# Reading a nanobody interface, change by change

The target is a ribosomal-protein-alanine N-acetyltransferase from unclassified Candidatus Bathyarchaeota: MEAYSNWGEASWEGVEMGIEIRPFKPEDLDEVYAIERRSFLWPWSKGVFIHFYRVTPHLFLVAIADGRIVGYVMGEMEEDGGVKVGHVINIAVHEAYRRRGIGSRLMGEMERIFRELGAEKVRLEVREGNEEAMAFYRHLGYRETGMLKRYYWGLTAVKMEKSLSDER

The starting binder is a nanobody: DVQLVESGGGLVQAGGSLGLSCAASGTIFRIVGMGWYRQAPGKQREMVATSSSGGNTYYADSAKGRFTISRDNAKNTVYLQMNSLKPEDTAVYYCNYVSRIATDIKEEYWGQGTQVTVSS

A model of the two together, with the target as the first chain:
Amino acid sequence: MEAYSNWGEASWEGVEMGIEIRPFKPEDLDEVYAIERRSFLWPWSKGVFIHFYRVTPHLFLVAIADGRIVGYVMGEMEEDGGVKVGHVINIAVHEAYRRRGIGSRLMGEMERIFRELGAEKVRLEVREGNEEAMAFYRHLGYRETGMLKRYYWGLTAVKMEKSLSDER
Amino acid sequence: DVQLVESGGGLVQAGGSLGLSCAASGTIFRIVGMGWYRQAPGKQREMVATSSSGGNTYYADSAKGRFTISRDNAKNTVYLQMNSLKPEDTAVYYCNYVSRIATDIKEEYWGQGTQVTVSS
Repeated sequence: MEAYSNWGEASWEGVEMGIEIRPFKPEDLDEVYAIERRSFLWPWSKGVFIHFYRVTPHLFLVAIADGRIVGYVMGEMEEDGGVKVGHVINIAVHEAYRRRGIGSRLMGEMERIFRELGAEKVRLEVREGNEEAMAFYRHLGYRETGMLKRYYWGLTAVKMEKSLSDER
Repeated sequence: DVQLVESGGGLVQAGGSLGLSCAASGTIFRIVGMGWYRQAPGKQREMVATSSSGGNTYYADSAKGRFTISRDNAKNTVYLQMNSLKPEDTAVYYCNYVSRIATDIKEEYWGQGTQVTVSS
């Protein structure tokens, strides 16, 4: 497939190769799974990624740099007390590409899609003790709003939220 | 922890129907996906039908129009209604729940499987 082009971009292909974000395609699976497996103690299987592709493909995005998959984000829409909420359920960036703003780009595009779908806020959870992830989300404007009690061997998840109604 | 208990399998003649159910119990987790998979002898496990927590569904081409996935909103039970069964539907059927506690704490749960045998 030839290079993907959005409105007003793309005719200047040789000057700068930025980060492209697009929906996941099944052809991306092996690269996505390779990142998942290296990023998490409890990685999902390949089948889970295909499940989300099939049921909510519009909320499953990949980032491409240097001709390869370098990250992905997955979300779902929820309702909580009559309020639409975007819920980030997975995100990872290839270890060689971290700290280059790829995670911020993925989150930003997901937040844009959530806003278009009517979400008033975005929610996620992070393992207590994952200071790197919490710092990342705080940098993006997420704040801690609570905790989910013990799950495994005393593990706790921190709930974090960001309002979308601030017109950002 | 989550225990998955499958039921409804058995022997049925071609053209018949079966309803499978899968009840999840134990600690309530952030379930984001539920589904039915099957594995016929000598074949890889394949997705038959899945549902997101938001109610979006997917059916394999072999199941479309004949099988219906549904859930009981009261609690953590997913169903597969199988109509117009064919001998090629013979397999062990597994239910699957996908949970996400946090972006970095995720799990899959699988049932033990229930045998469905469709005689010609």

The site combines the target's aromatic Trp44, His51 and Phe52, strand residues such as Ile89, and acidic Glu76 and Glu125. Numbering runs sequentially along each chain, without an antibody scheme. All structures and binding effects here are computed, not measured. Each variant is made from, and compared with, the best design so far, called the template.

## Ser51→Arg

The binder's CDR2 Ser51 only grazes the target's His51. What does arginine do here?

It is expected to help and enters the template. Arg51 also just brushes His51, so its own contacts do not explain the gain.

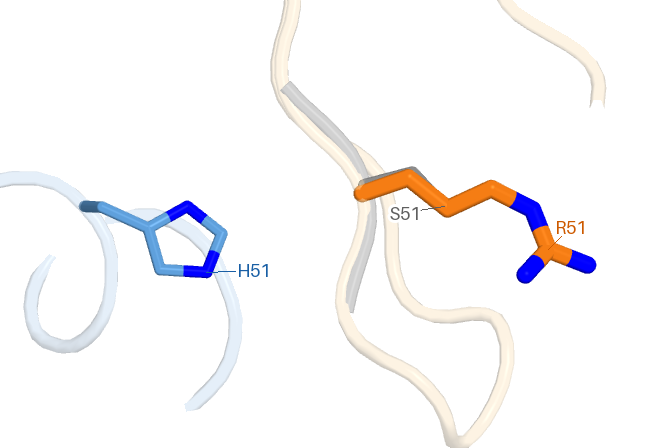
Ser51→Arg beside the target's His51, with the old side chain gray, the new one orange and target residues blue. Dashes in these pictures mark polar contacts in a single prediction; the description keeps to bonds found in a majority of the models.

## Val32→Ile/Ile101→Gln

Val32 in CDR1 rests on the target's Trp44 and Phe52, and Ile101 in CDR3 on its Arg150. How does this pair fare?

The variant is predicted to bind worse. Ile32 keeps valine's partners, and Gln101 hydrogen-bonds to the target backbone at Leu148, Tyr152 and Leu155. However, the binder's Ser99 loses its backbone hydrogen bond to Trp44. Either change could be responsible.

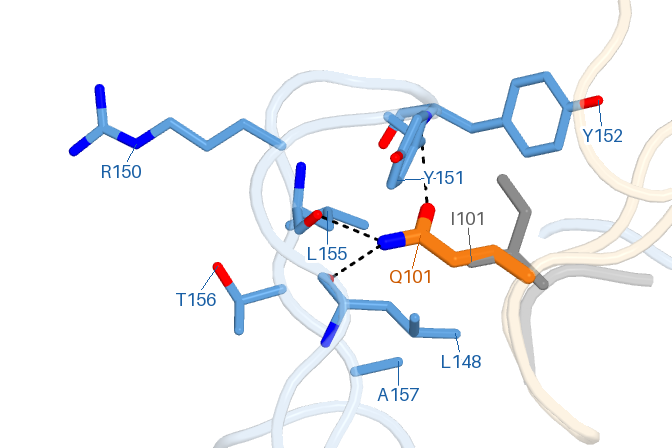
Ile101→Gln among the target's Leu148, Arg150, Tyr151 and Tyr152.

## Ser52→Thr/Tyr109→Trp

The binder's Ser52 lightly touches the target's His51 and Val55, while Tyr109 in CDR3 skims its Arg150. What follows from enlarging both?

Together they are expected to hurt greatly. Thr52 meets Val55 and Trp109 meets the target's Tyr152, but the binder's Lys106 and Glu108 lose packing. The added bulk may unsettle CDR3.

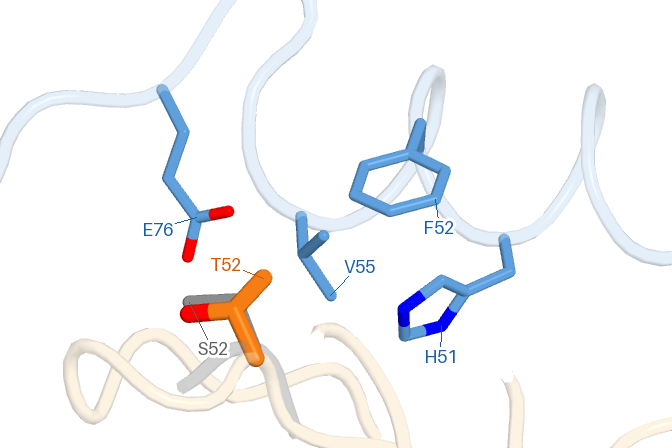
Ser52→Thr near the target's His51, Phe52, Val55 and Glu76.

## Val32→Ile

Val32 lies against the target's Trp44 and Phe52. What does an extra carbon do by itself?

Predicted binding is far worse. Ile32 additionally reaches the target's Ile89, yet Ser99 again loses its backbone bond and other CDR3 packing disappears. The space probably fits valine too closely to take more.

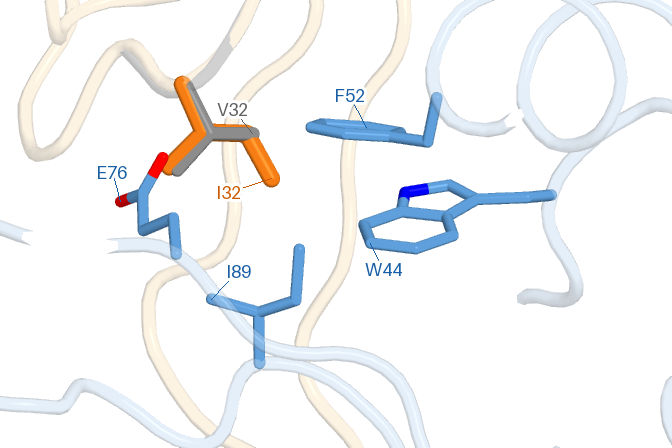
Val32→Ile with the target's Trp44, Phe52 and Ile89.

## Phe29→Tyr

Phe29 in CDR1 has no consistent target partner in this template. Does adding a hydroxyl matter?

The prediction is about the same, so phenylalanine stays. Tyr29 leans on the target's Arg150, perhaps offset by the binder's Lys106 leaving the target's Asn90.

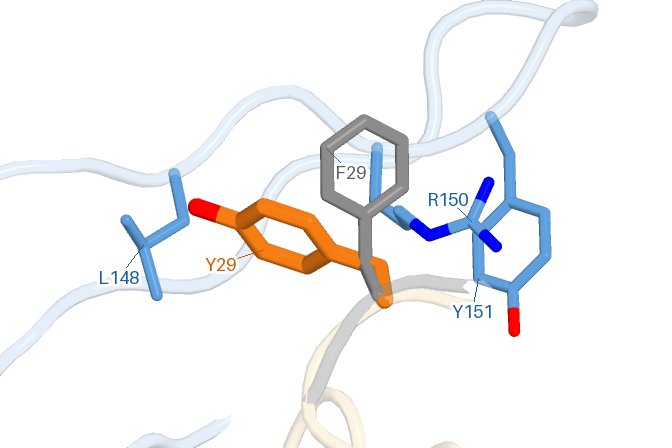
Phe29→Tyr near the target's Leu148, Arg150 and Tyr151.

## Gly33→Leu/Arg100→Ser

Gly33 in CDR1 hardly reaches the target's His51. Arg100 in CDR3 contacts the target's Trp44, His87 and Ile89 and forms a salt bridge with Glu125. What happens when one grows and the other shrinks?

This variant is predicted to bind better and becomes the template. Leu33 covers the target's His51 and Phe52, while Ser100 still meets Trp44 and hydrogen-bonds to the Ile89 backbone. New hydrophobic packing and a closer fit may together outweigh the lost salt bridge.

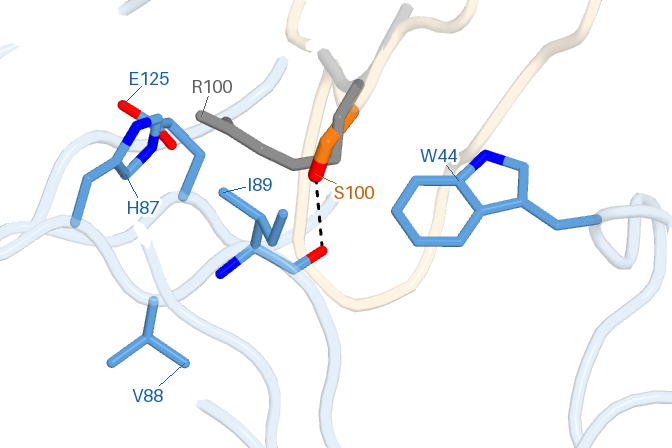
Arg100→Ser with the target's Trp44, His87, Ile89 and Glu125.

## Ile101→Leu/Glu108→Asp

The binder's Ile101 now contacts the target's Tyr151. Glu108 in CDR3 hydrogen-bonds to the target's Ser45 and touches Val48. How do these conservative changes fare?

They are expected to hurt. Leu101 moves to the target's Glu125 and Ala157, and Asp108 barely reaches Ser45. Aspartate may be too short for those hydrogen bonds, though leucine could share the blame.

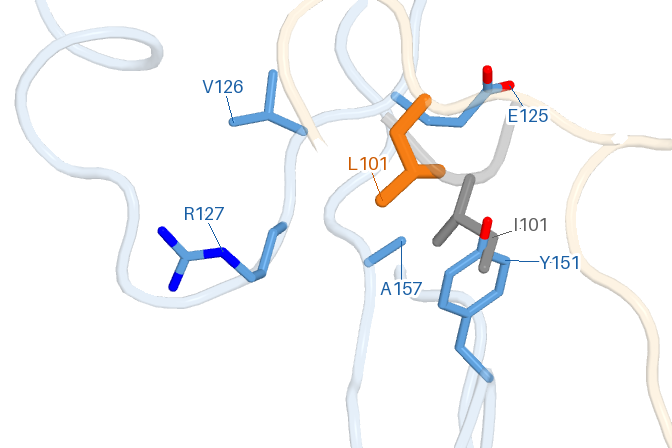
Ile101→Leu near the target's Glu125, Tyr151 and Ala157, with the old binder overlaid on the new pose.

## Ser100→Phe

The binder's Ser100 sits against the target's Trp44 and Ile89, bonding to the latter's backbone. What does a ring do here?

The variant is predicted to bind worse. Phe100 adds contact with the target's His87, but the hydrogen bond goes, and the binder's Thr103 leaves the target's Val88 and Ile91. The ring probably crowds the loop.

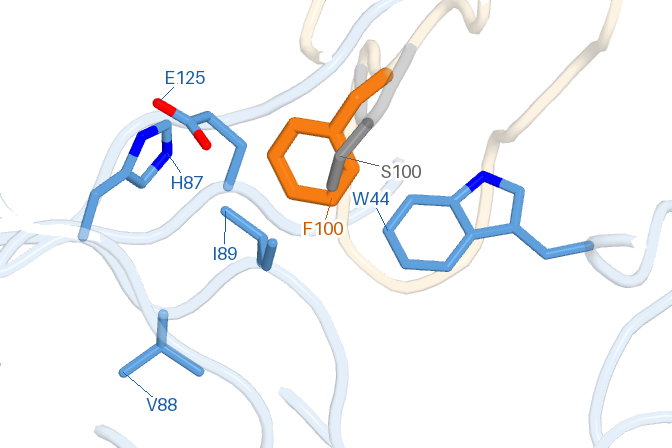
Ser100→Phe with the target's Trp44, His87 and Ile89.

## Ser100→Trp/Thr103→Tyr

Near Ser100 and its bond to the target's Ile89, the binder's Thr103 touches the target's Val88 and Ile91 and bonds to the Glu125 backbone. What about aromatics at both positions?

The pair is expected to hurt. Trp100 trades the Ile89 bond for one to Glu125, and Tyr103 reaches the target's Tyr137, but the binder's Leu33 slips off the target's Phe52. Crowding is plausible, though the changes cannot be separated.

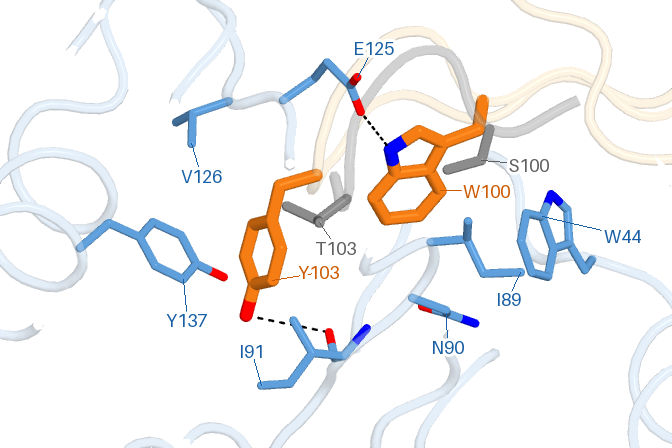
Ser100→Trp/Thr103→Tyr near the target's Trp44, Ile89, Glu125 and Tyr137.

## Thr50→Tyr/Ile101→Gln

Thr50 in CDR2 rests on the target's His51, and the binder's Ile101 on its Tyr151. How does this combination do?

It is predicted to bind better, and both changes are kept. The pose shifts. Tyr50 hydrogen-bonds to His51 and lies against the target's Val55. Gln101 settles among the target's Phe40, Trp44 and Asn90, bonding to Glu36 and the Trp42 backbone and pairing backbones with Ile89.

Its amide, both a donor and an acceptor, seems suited to this pocket. Glutamine sat elsewhere in the earlier Val32→Ile/Ile101→Gln variant, so its value probably depends on context.

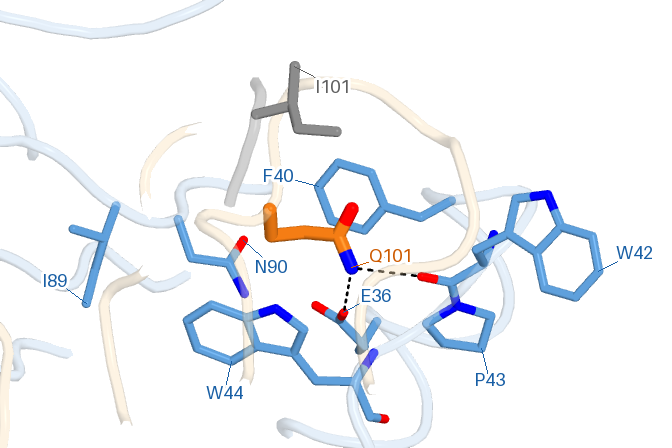
Ile101→Gln among the target's Glu36, Phe40, Trp44 and Asn90, with the old binder overlaid on the new pose.

## Val32→Ile

In the shifted pose, the binder's Val32 touches the target's Phe52 and Ile89. How does isoleucine fare now?

It is again expected to hurt. Ile32 adds the target's Trp44, but the binder's Glu107 loses that same ring and Ile105 leaves the target's Arg150. Extra bulk still appears to disturb CDR3.

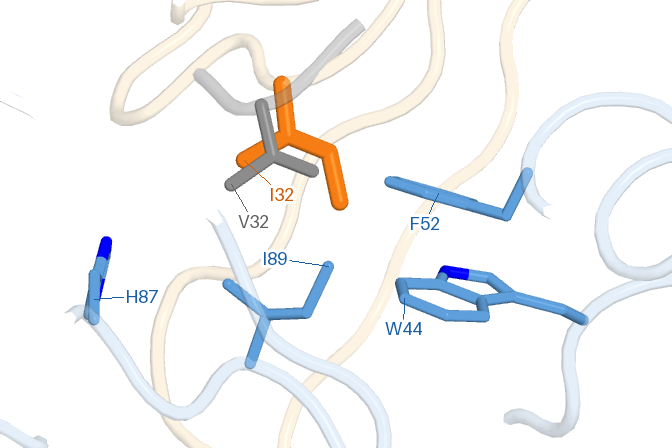
Val32→Ile with the target's Trp44, Phe52 and Ile89.

## Arg30→Ala/Glu107→Gly

Arg30 in CDR1 touches the target's His87 and forms a salt bridge with Glu125, but lies near the target's positive Arg123. Glu107 in CDR3 contacts the target's Trp42 and Trp44. What does trimming both do?

The result is predicted to bind better and becomes the template. Ala30 still touches Glu125, while Gly107 just grazes Trp42. Relief of charge repulsion and removal of an acid from an aromatic surface may each contribute.

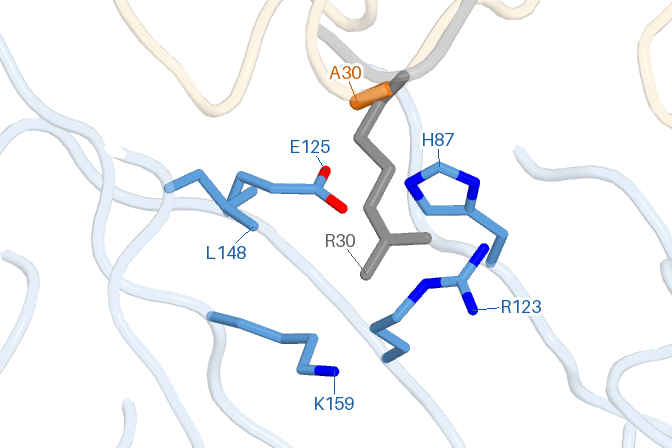
Arg30→Ala near the target's His87, Arg123 and Glu125.

## Tyr50→Ser/Ser52→Asn

The binder's Tyr50 spans the target's His51 and Val55, and its Ser52 hydrogen-bonds to the target's Glu76. How do serine and asparagine compare?

Predicted binding is worse. Asn52 keeps the Glu76 bond and adds the target's Phe52, but Ser50 scarcely reaches His51. Losing tyrosine's packing and hydrogen bond is the likelier cause.

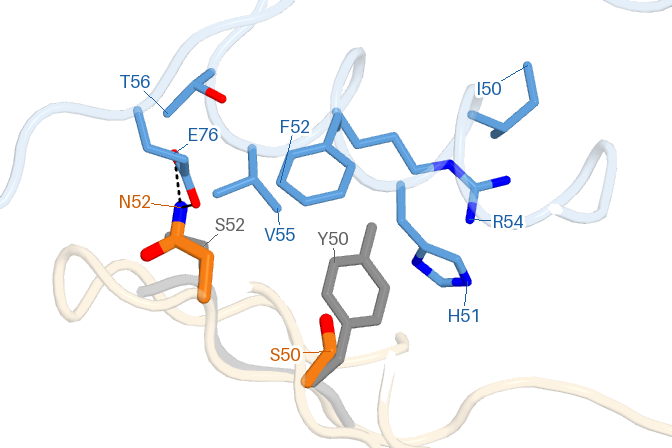
Tyr50→Ser/Ser52→Asn near the target's His51, Phe52, Val55 and Glu76.

## Leu33→Ser

The binder's Leu33 covers the target's His51 and Phe52. What does a small polar residue do there?

Serine is expected to hurt. It barely meets Phe52, and the binder's Tyr50 loses its bond to the His51 backbone. Leucine's hydrophobic bulk probably both fills this patch and steadies the tyrosine.

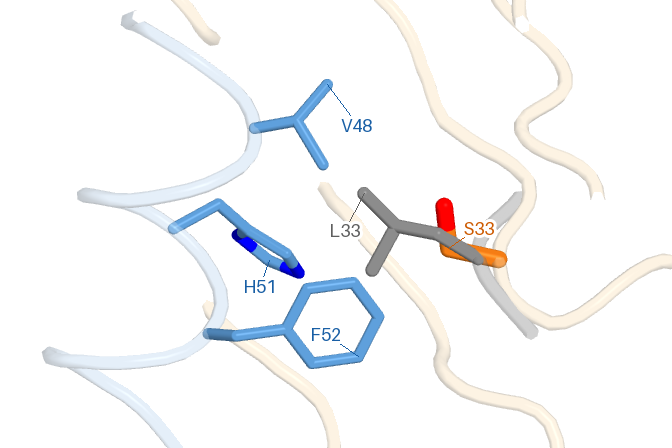
Leu33→Ser with the target's Val48, His51 and Phe52.

## Ser53→Lys/Thr103→His

Ser53 in CDR2 hydrogen-bonds to the target's Glu78, and the binder's Thr103 rests on the target's Glu125 and Ala157. What do lysine and histidine bring?

This variant is predicted to bind worse. Lys53 forms a salt bridge with Glu78 but approaches the target's Arg123, while His103 moves to the target's Phe40 and Arg127. Repulsion or loop rearrangement could explain the loss.

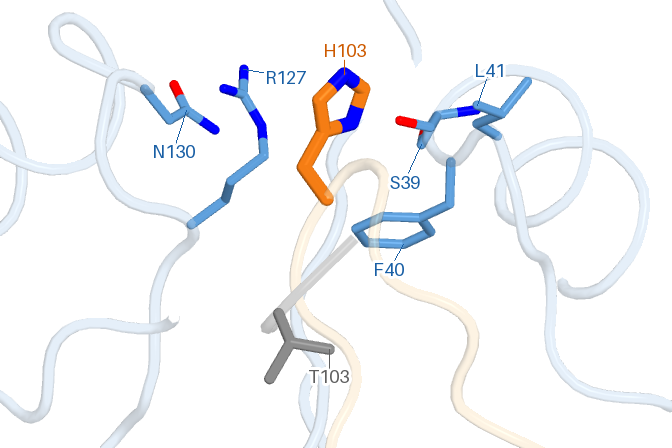
Thr103→His near the target's Phe40 and Arg127, with the old binder overlaid on the new pose.

## What this target wants

The best design carries Arg30→Ala/Gly33→Leu/Thr50→Tyr/Ser51→Arg/Arg100→Ser/Ile101→Gln/Glu107→Gly. It is predicted to bind far better than the start, with a confidently modelled interface.

Its sequence is: DVQLVESGGGLVQAGGSLGLSCAASGTIFAIVLMGWYRQAPGKQREMVAYRSSGGNTYYADSAKGRFTISRDNAKNTVYLQMNSLKPEDTAVYYCNYVSSQATDIKGEYWGQGTQVTVSS

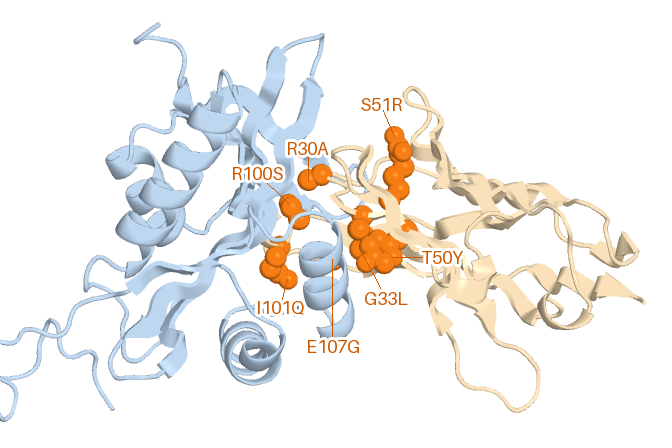
The final complex, with the target pale blue, the binder pale orange and the side chains that differ from the start as orange spheres.

The predictions favor covering the target's His51, Phe52 and Val55 with hydrophobic Leu33 and aromatic Tyr50, beside a compact Val32. In CDR3 they favor a small Ser100, a Gln101 amide reaching the target's Glu36, and an acid at 108 long enough to bond to the target's Ser45. Small hydroxyls at binder positions 52 and 53 meet the target's Glu76 and Glu78. Ala30 and Gly107 are favored as a pair, and Arg51 for reasons that remain unclear.

The predictions argue against isoleucine at binder position 32, serine at 33 and rings at 100. Less certainly, since these changes came in pairs, they discourage shortening 50 or 108, enlarging 103, and placing positive charge near the target's Arg123, even when it makes a salt bridge.